Side-chain replacements in a nanobody designed against the ribonuclease P protein

The target was the protein component of ribonuclease P from Corynebacterium.

Target sequence: MLPSKHRLRSSAAFGLTVKRGRKKGSKSVVVYVYEPHTPPLITTGGPRVGLVVSKGVGNSVVRHNVARTIRAAMRNVLEDPAGVELKETHNIVIRALPHSAQASTREVEKDVRSCLRRILQR

Starting nanobody, numbered sequentially along the chain: QVQLVESGGGLVQPGGSLRLSCAASGIDFSSNSMGWYRQAPGKQRELVARSRESGGTNYADSVKGRFTISRDNDKSTVYLQMNSLKPEDTAVYYCNIIYWDDSFNEFGGSWGQGTQVTVSS

Backbone model:
Amino acid sequence: MLPSKHRLRSSAAFGLTVKRGRKKGSKSVVVYVYEPHTPPLITTGGPRVGLVVSKGVGNSVVRHNVARTIRAAMRNVLEDPAGVELKETHNIVIRALPHSAQASTREVEKDVRSCLRRILQR
Amino acid sequence: QVQLVESGGGLVQPGGSLRLSCAASGIDFSSNSMGWYRQAPGKQRELVARSRESGGTNYADSVKGRFTISRDNDKSTVYLQMNSLKPEDTAVYYCNIIYWDDSFNEFGGSWGQGTQVTVSS
Repeated sequence: MLPSKHRLRSSAAFGLTVKRGRKKGSKSVVVYVYEPHTPPLITTGGPRVGLVVSKGVGNSVVRHNVARTIRAAMRNVLEDPAGVELKETHNIVIRALPHSAQASTREVEKDVRSCLRRILQR
Repeated sequence: QVQLVESGGGLVQPGGSLRLSCAASGIDFSSNSMGWYRQAPGKQRELVARSRESGGTNYADSVKGRFTISRDNDKSTVYLQMNSLKPEDTAVYYCNIIYWDDSFNEFGGSWGQGTQVTVSS
């Protein structure tokens, strides 16, 4: 059994990010950003970024490929934010939209950066 | 949890060299990216260099040609060779990892505690 503390923290962080975070949409994705009021008890080394690919995007093969594409795009953003002020305290969720099934890594990266810029407005 | 330990900092004269090391421990992570950031007093933390497990590297313009990042995957360690050091390179250097956590379907990361580099005559 996974430690309940670790699993609950991840699930709670996801729920708060979607429920209380700021969000912006694009053609391929919706991005949510939430900054918790209470610092985590466990040391964090950067923003935590979760991905959501629902059944509305396609079958399991399509969803797997979309998840890989979004992961590659978000890793590029995390490595070089390029004018997006990401904080260690940010919890981020990236939700795939149906168009992501036809989008390249480059297109998804552009959409993620656009959403983040508009959420963070600086 | 991933733990990062930096070493290799110290005091060096301008024009000198240092080699920083960052050893990672914990779960093996595919497609991880490790790198170095630095923070001088009164300034924001800035990217110095990153290296992907797959072999890609990226450097800040201010260190290109002087600094080299490398990896030893057998030791789960990343190195920063710093040559032609300048007083402007004086900072605390922090190691960082970005990784994909399959258990939680999310990116995570970790920072080291930092190692001081001082370049003065």

All structures were predicted, and every binding outcome was computed from them rather than measured.

1. The first variant was N96L+I98R+W100I+N105P, all in CDR3. In the starting template, N96 grazed target G45, I98 lay against L78 and E79, W100 covered L51 and R71, and N105 hydrogen-bonded to the L51 backbone. With these replacements, predicted affinity fell steeply. No reliable complex emerged. A charge beside a leucine, a lost indole or a backbone constrained by proline could each have been responsible.

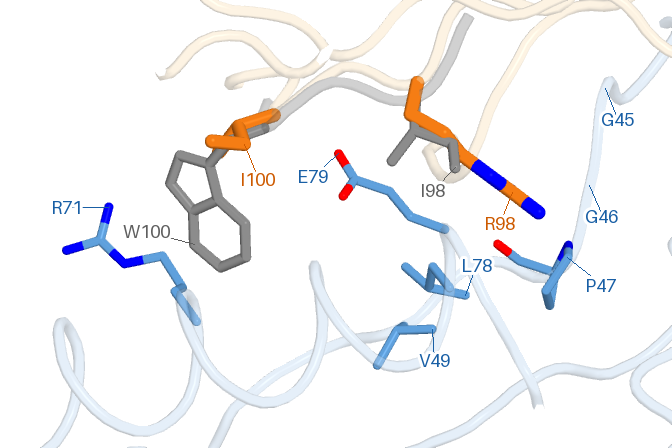
W100I and I98R laid onto the template's pose near target V49, R71, L78 and E79, with old side chains gray, new ones orange and target residues blue. Dashes in these pictures mark polar contacts in a single prediction; the discussion ignores those that don't recur across predictions.

2. G109Q added a side chain where CDR3 lightly touched target T44 and G45. Predicted affinity went down, and the template was kept. Q109 rested on target G45 and made a main-chain hydrogen bond to it, while framework W111 lost its contact with that glycine. This exchange did not clearly explain the decline.

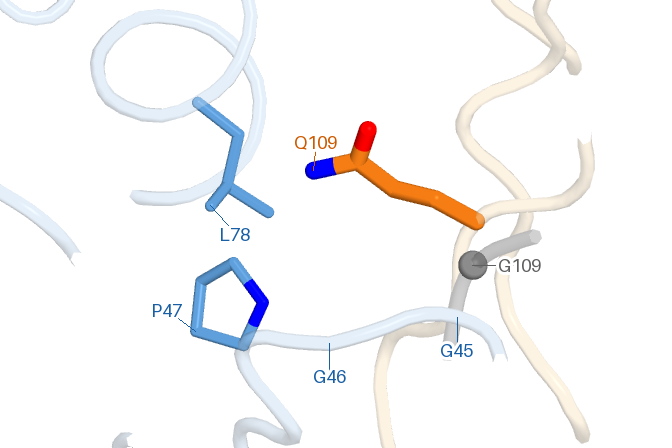
G109Q beside target G45, G46, P47 and L78.

3. Next came R52G+F104A+F107Y+G108L. R52 in CDR2 engaged target R75, N76 and E79, F104 rested on R7 and S10, and G108 brushed R48. Binder F107 paired its backbone with target V49 and set its ring among V49, R71, M74, R75 and L78. Modelled recognition was much poorer than in the template. The binding mode was uncertain, so the cost of trimming large side chains could not be separated from that of adding a hydroxyl at a largely nonpolar site.

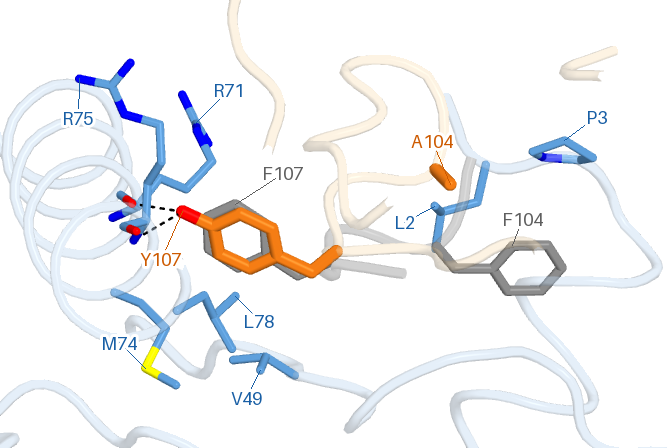
F107Y and F104A with target L2, P3, V49, R71, M74 and L78.

4. In Y99H+D102G+F104A+F107L, the first two replacements altered marginal contacts with target R48 and R71, while the others removed the rings lying against target R7 and S10 and between V49 and the R71–L78 helix. So edited, the nanobody was expected to bind far less strongly. It had no dependable placement, and the loss of both phenylalanines seemed the likeliest cause.

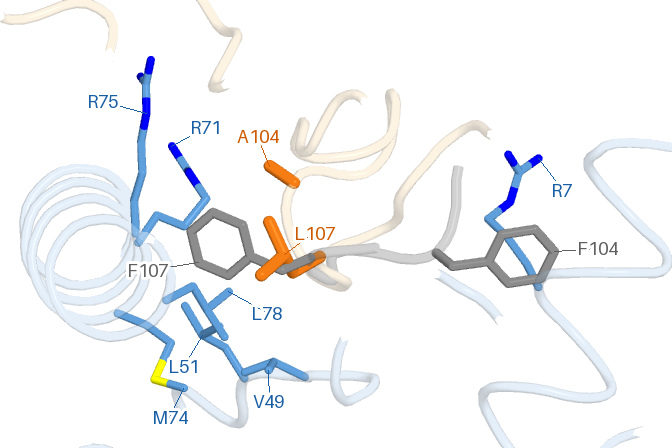
F107L and F104A with target R7, V49, L51, M74 and L78.

5. S33L+Y99E+F107Q+G109N reached into CDR1, where S33 hydrogen-bonded to target E79. Binder Y99 and G109 made only glancing contacts, whereas F107 occupied the pocket beside target M74. The predicted outcome was a large loss of affinity. The complex was poorly defined, but a polar amide would plausibly suit that pocket badly, and leucine could not supply the serine's hydrogen bond.

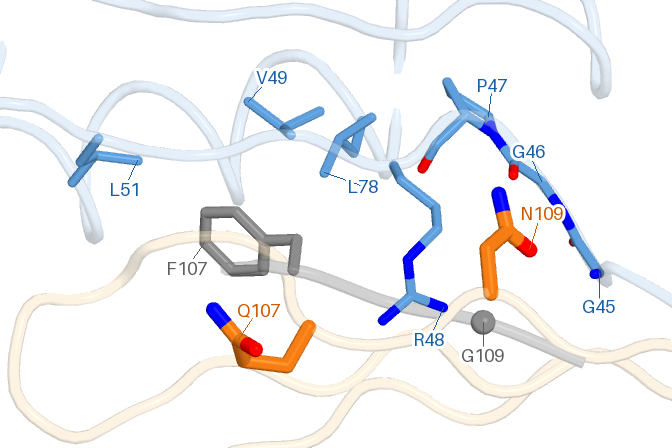
F107Q and G109N laid onto the template's pose, with target G45 through V49, L51 and L78.

6. For S31I+W100Y+E106I+G109N, the main contacts at stake were those of W100 with target L51 and R71, and of E106, which hydrogen-bonded to target S10 and formed a salt bridge with R48. Binder S31 and G109 only skimmed the surface. The computed verdict was unfavorable. Y100 reached only target R71, I106 scarcely met R48 and V49, and I31 had no steady partner. N109 gained backbone hydrogen bonds to target G45 and G46, though binder W111 left G45. Thinner contact at positions 100 and 106 probably outweighed that gain.

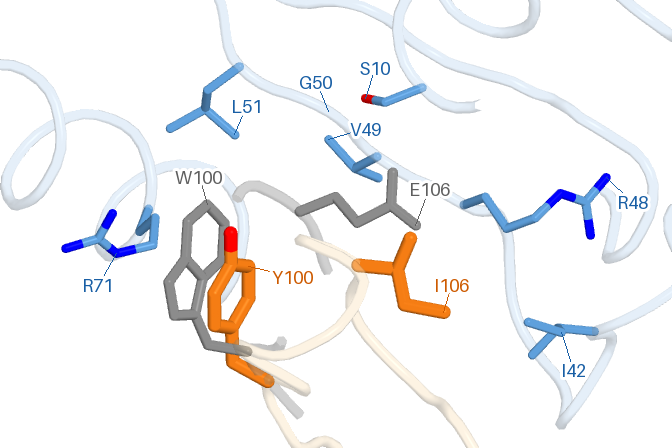
E106I and W100Y near target S10, R48, V49, L51 and R71.

7. R52F+I98E+Y99I+W100I replaced the arginine paired with target E79, the isoleucine against L78 and E79, the tyrosine near R48 and the tryptophan over L51 and R71. When the binder carried this set, its expected affinity fell sharply. No convincing arrangement was found. One suspect was repulsion between the new E98 and target E79, and another was the missing indole.

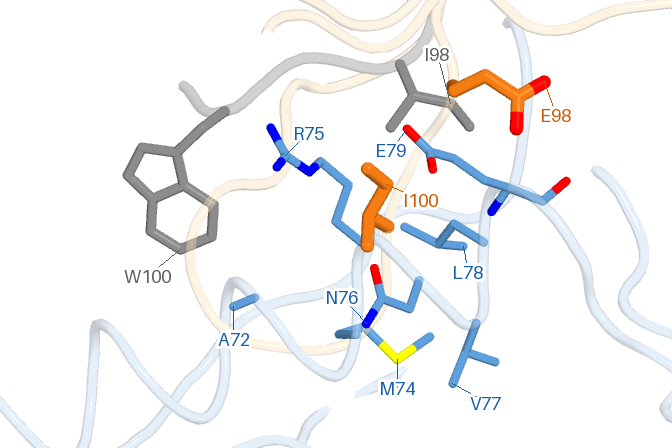
W100I and I98E laid onto the template's pose, with target M74 through E79.

8. E106D shortened by one methylene the acid that bonded to target S10 and R48. Predicted affinity went down a long way, and the nanobody could no longer be placed with confidence. Since the charge was unchanged, reach or geometry appeared to matter at this position.

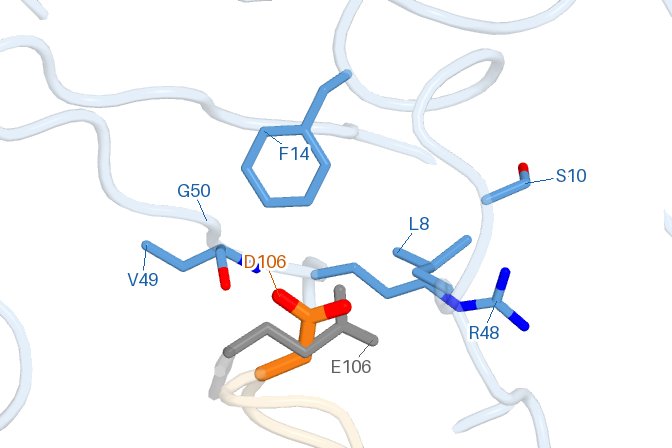
E106D with target S10, F14, R48 and V49.

9. R52K exchanged one basic CDR2 residue for another. The arginine formed a salt bridge with target E79 and a hydrogen bond with N76, but also lay against the positively charged R75. Modelled recognition was improved, and this variant became the template. K52 simply rested against target E79. Relief of the repulsion from R75 may have been worth more than the polar bonds given up.

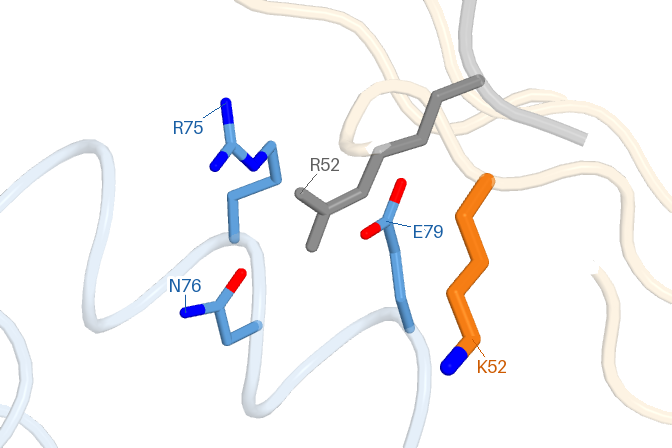
R52K beside target R75, N76 and E79.

10. K52H+W100Q+S103F+S110Q changed that lysine on target E79 along with the tryptophan on L51 and R71. Binder S103 had no regular partner, and S110 just reached target T44 and G45. With these replacements, the nanobody was predicted to bind much less strongly. Its position was unresolved, though trading the broad indole for a flexible amide was a reasonable suspect.

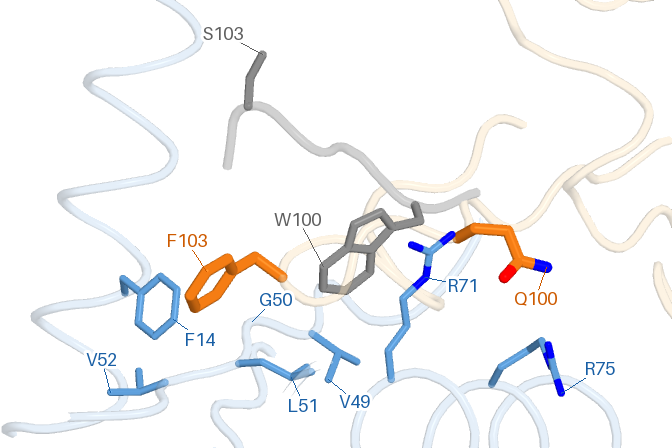
W100Q and S103F laid onto the template's pose near target F14, V49, L51 and R71.

11. F107L changed only the residue seated among target V49, R71, M74, R75 and L78. The predicted result was a severe loss of affinity, with no trustworthy complex. Leucine is also hydrophobic, so the pocket apparently needed the size or flat face of a ring. This replacement alone might have accounted for the result of variant 4.

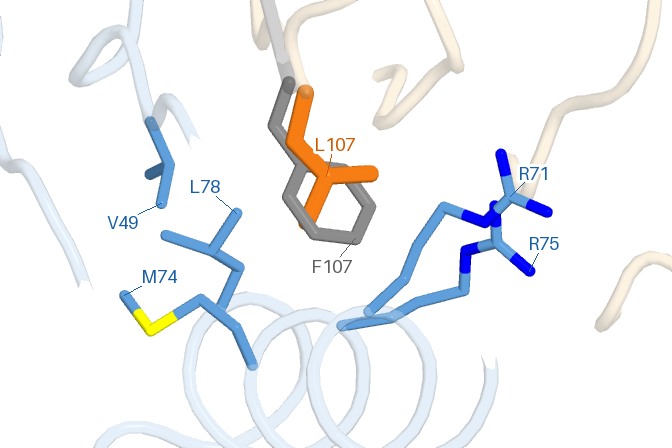
F107L among target V49, R71, M74, R75 and L78.

12. K52R+I97P+I98V+F104G restored the arginine near target E79 and altered CDR3, where I97 brushed target G45, I98 contacted L78, and F104 lay along H6, R7 and S10. The modelled verdict was strongly unfavorable, and no clear binding mode remained. The reversion presumably undid the earlier gain, while proline and glycine may have disturbed the loop.

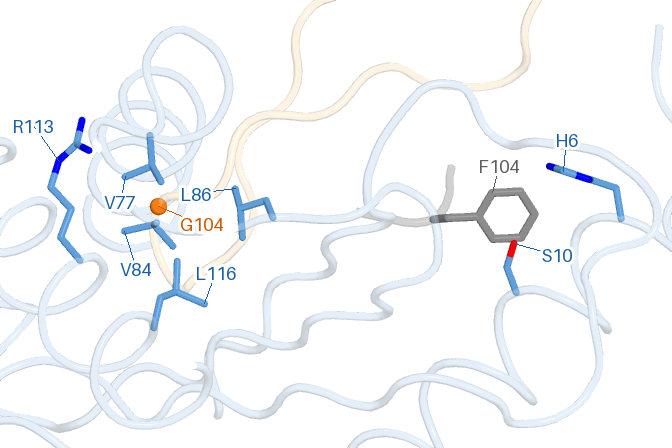
F104G laid onto the template's pose, with target residues including H6 and S10.

13. E53A+E106M+F107W+G109H involved both CDR2 and CDR3. E53 touched target R75 and bonded through its backbone to E79, E106 held S10 and R48, F107 filled the pocket, and G109 grazed T44 and G45. With the binder carrying this set, predicted affinity rose, and it became the template.

A53 preserved the old contacts, and M106 traded polar bonds for packing against target F14, I42, T44 and R48. W107 kept the backbone pairing with target V49, stayed against the helix and added a hydrogen bond to the R71 backbone. H109 bonded to the main chain of target G45 and P47 and lay against G46, P47 and L78. Elsewhere, binder N96 and N105 lost hydrogen bonds to target G45 and L51, and binder W111 lost its contact with G45. Broader packing and new bonds to the target backbone probably drove the gain, but no single replacement could be credited.

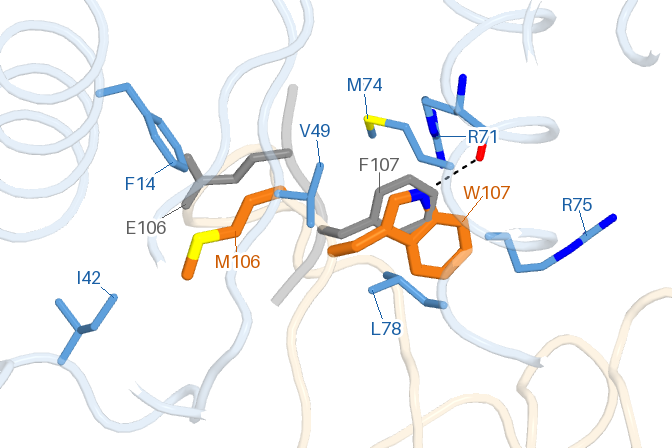
F107W and E106M with target F14, I42, V49, R71, M74 and L78.

14. The next variant was S54T+N58D+Y99D+F104Y. In the template, S54 hydrogen-bonded to target E79, N58 skirted E79 and D80, Y99 bonded to T44, and F104 met H6, S10 and I42. Predicted affinity went down markedly. The complex was too uncertain to interpret, although D58 would have brought a negative charge toward two target acids.

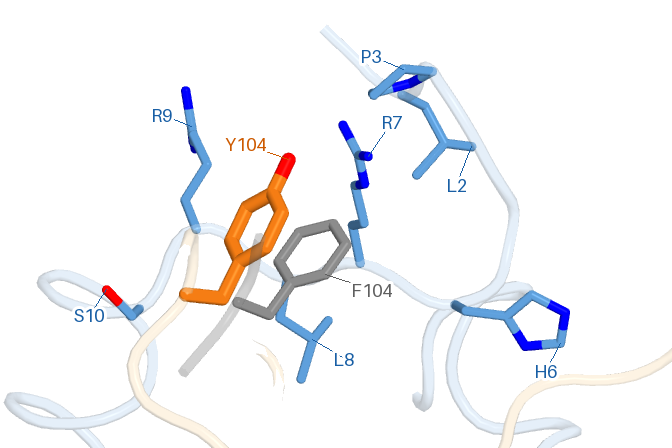
F104Y with target L2, P3 and H6 through S10.

15. A53S+S54L+D101N+S103A altered the CDR2 pair bonded to target E79, the aspartate bonded to T44, and a serine in faint contact with R7. Computed recognition was about equal to that of the template, which was retained. S53 bonded to target E79 through both side chain and backbone, L54 leaned on R75, and N101 kept the T44 bond. Binder A103 and W111 gained hydrogen bonds to the main chain of target L8 and G46, respectively. The new serine seemed to take over the job of the old one, and the charge at position 101 looked dispensable.

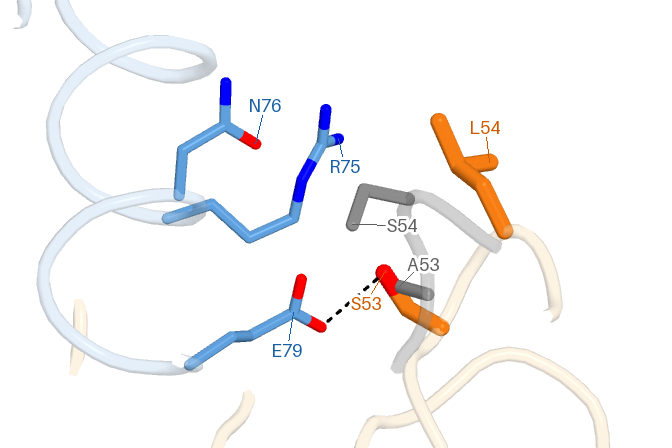
A53S and S54L beside target R75, N76 and E79.

16. S54R+W100Y+S103W+M106S replaced the serine bonded to target E79, the tryptophan on L51 and R71, the serine near R7, and the methionine against F14, I42, T44 and R48. Edited this way, the binder was expected to hold the target far more weakly. No settled complex was obtained. As in variant 6, less reach at positions 100 and 106 may have hurt, though the added bulk elsewhere could also have clashed.

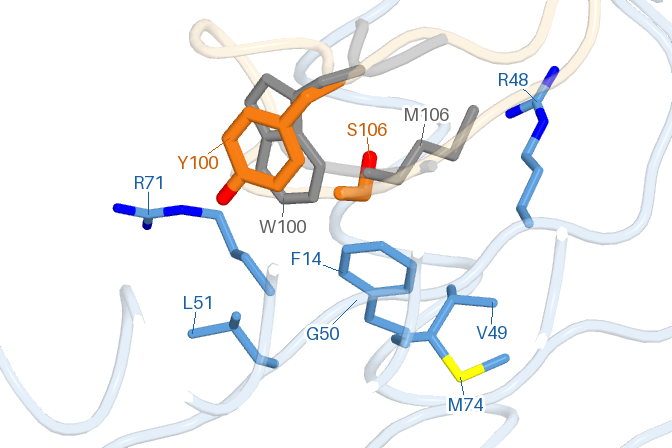
M106S and W100Y near target F14, R48, L51 and R71.

17. K52P put proline in place of the lysine resting on target E79. The predicted outcome was a large loss of affinity. P52 hardly reached E79, binder A53 and S54 each lost a hydrogen bond to it, and M106 lost touch with target F14. Proline probably reshaped CDR2, so that the damage spread beyond its own contact.

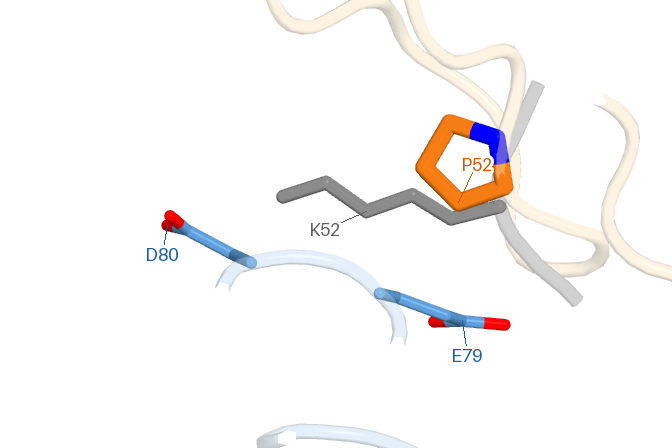
K52P beside target E79 and D80.

The best design was variant 13, which carried R52K+E53A+E106M+F107W+G109H relative to the start. It was predicted to bind far better than the starting nanobody, although confidence in its modelled interface was only moderate.

Final sequence: QVQLVESGGGLVQPGGSLRLSCAASGIDFSSNSMGWYRQAPGKQRELVARSKASGGTNYADSVKGRFTISRDNDKSTVYLQMNSLKPEDTAVYYCNIIYWDDSFNMWGHSWGQGTQVTVSS

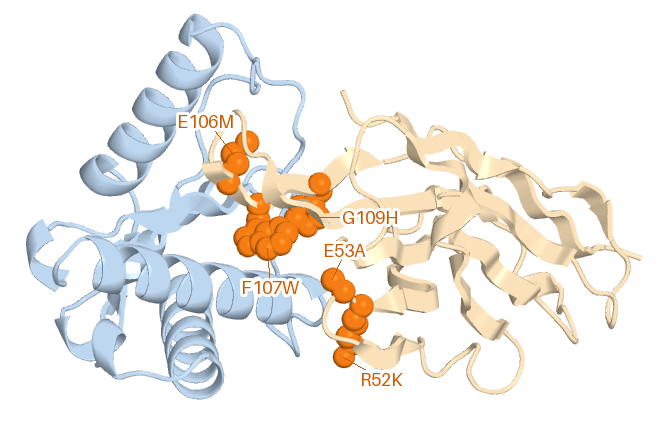
The final complex, with the target pale blue, the binder pale orange and side chains that differ from the start as orange spheres.

The predictions favored a CDR3 anchored by a large aromatic residue at binder position 107, phenylalanine or tryptophan, with its backbone paired to target V49 and its ring against the R71–L78 helix. Position 106 appeared to need a long side chain, glutamate or methionine, more than a negative charge. Histidine at 109 belonged to the best combination, whereas glutamine there was unfavorable on its own. Binder I98, W100 and F104 supplied the surrounding hydrophobic contacts and seemed worth keeping, though none was replaced singly. In CDR2, the predictions favored lysine over arginine at 52, next to target R75, with a nearby serine and the loop backbone hydrogen-bonding to target E79. The clearest things to avoid were leucine at 107, aspartate at 106 and proline at 52, followed less certainly by new acids facing target E79 and D80.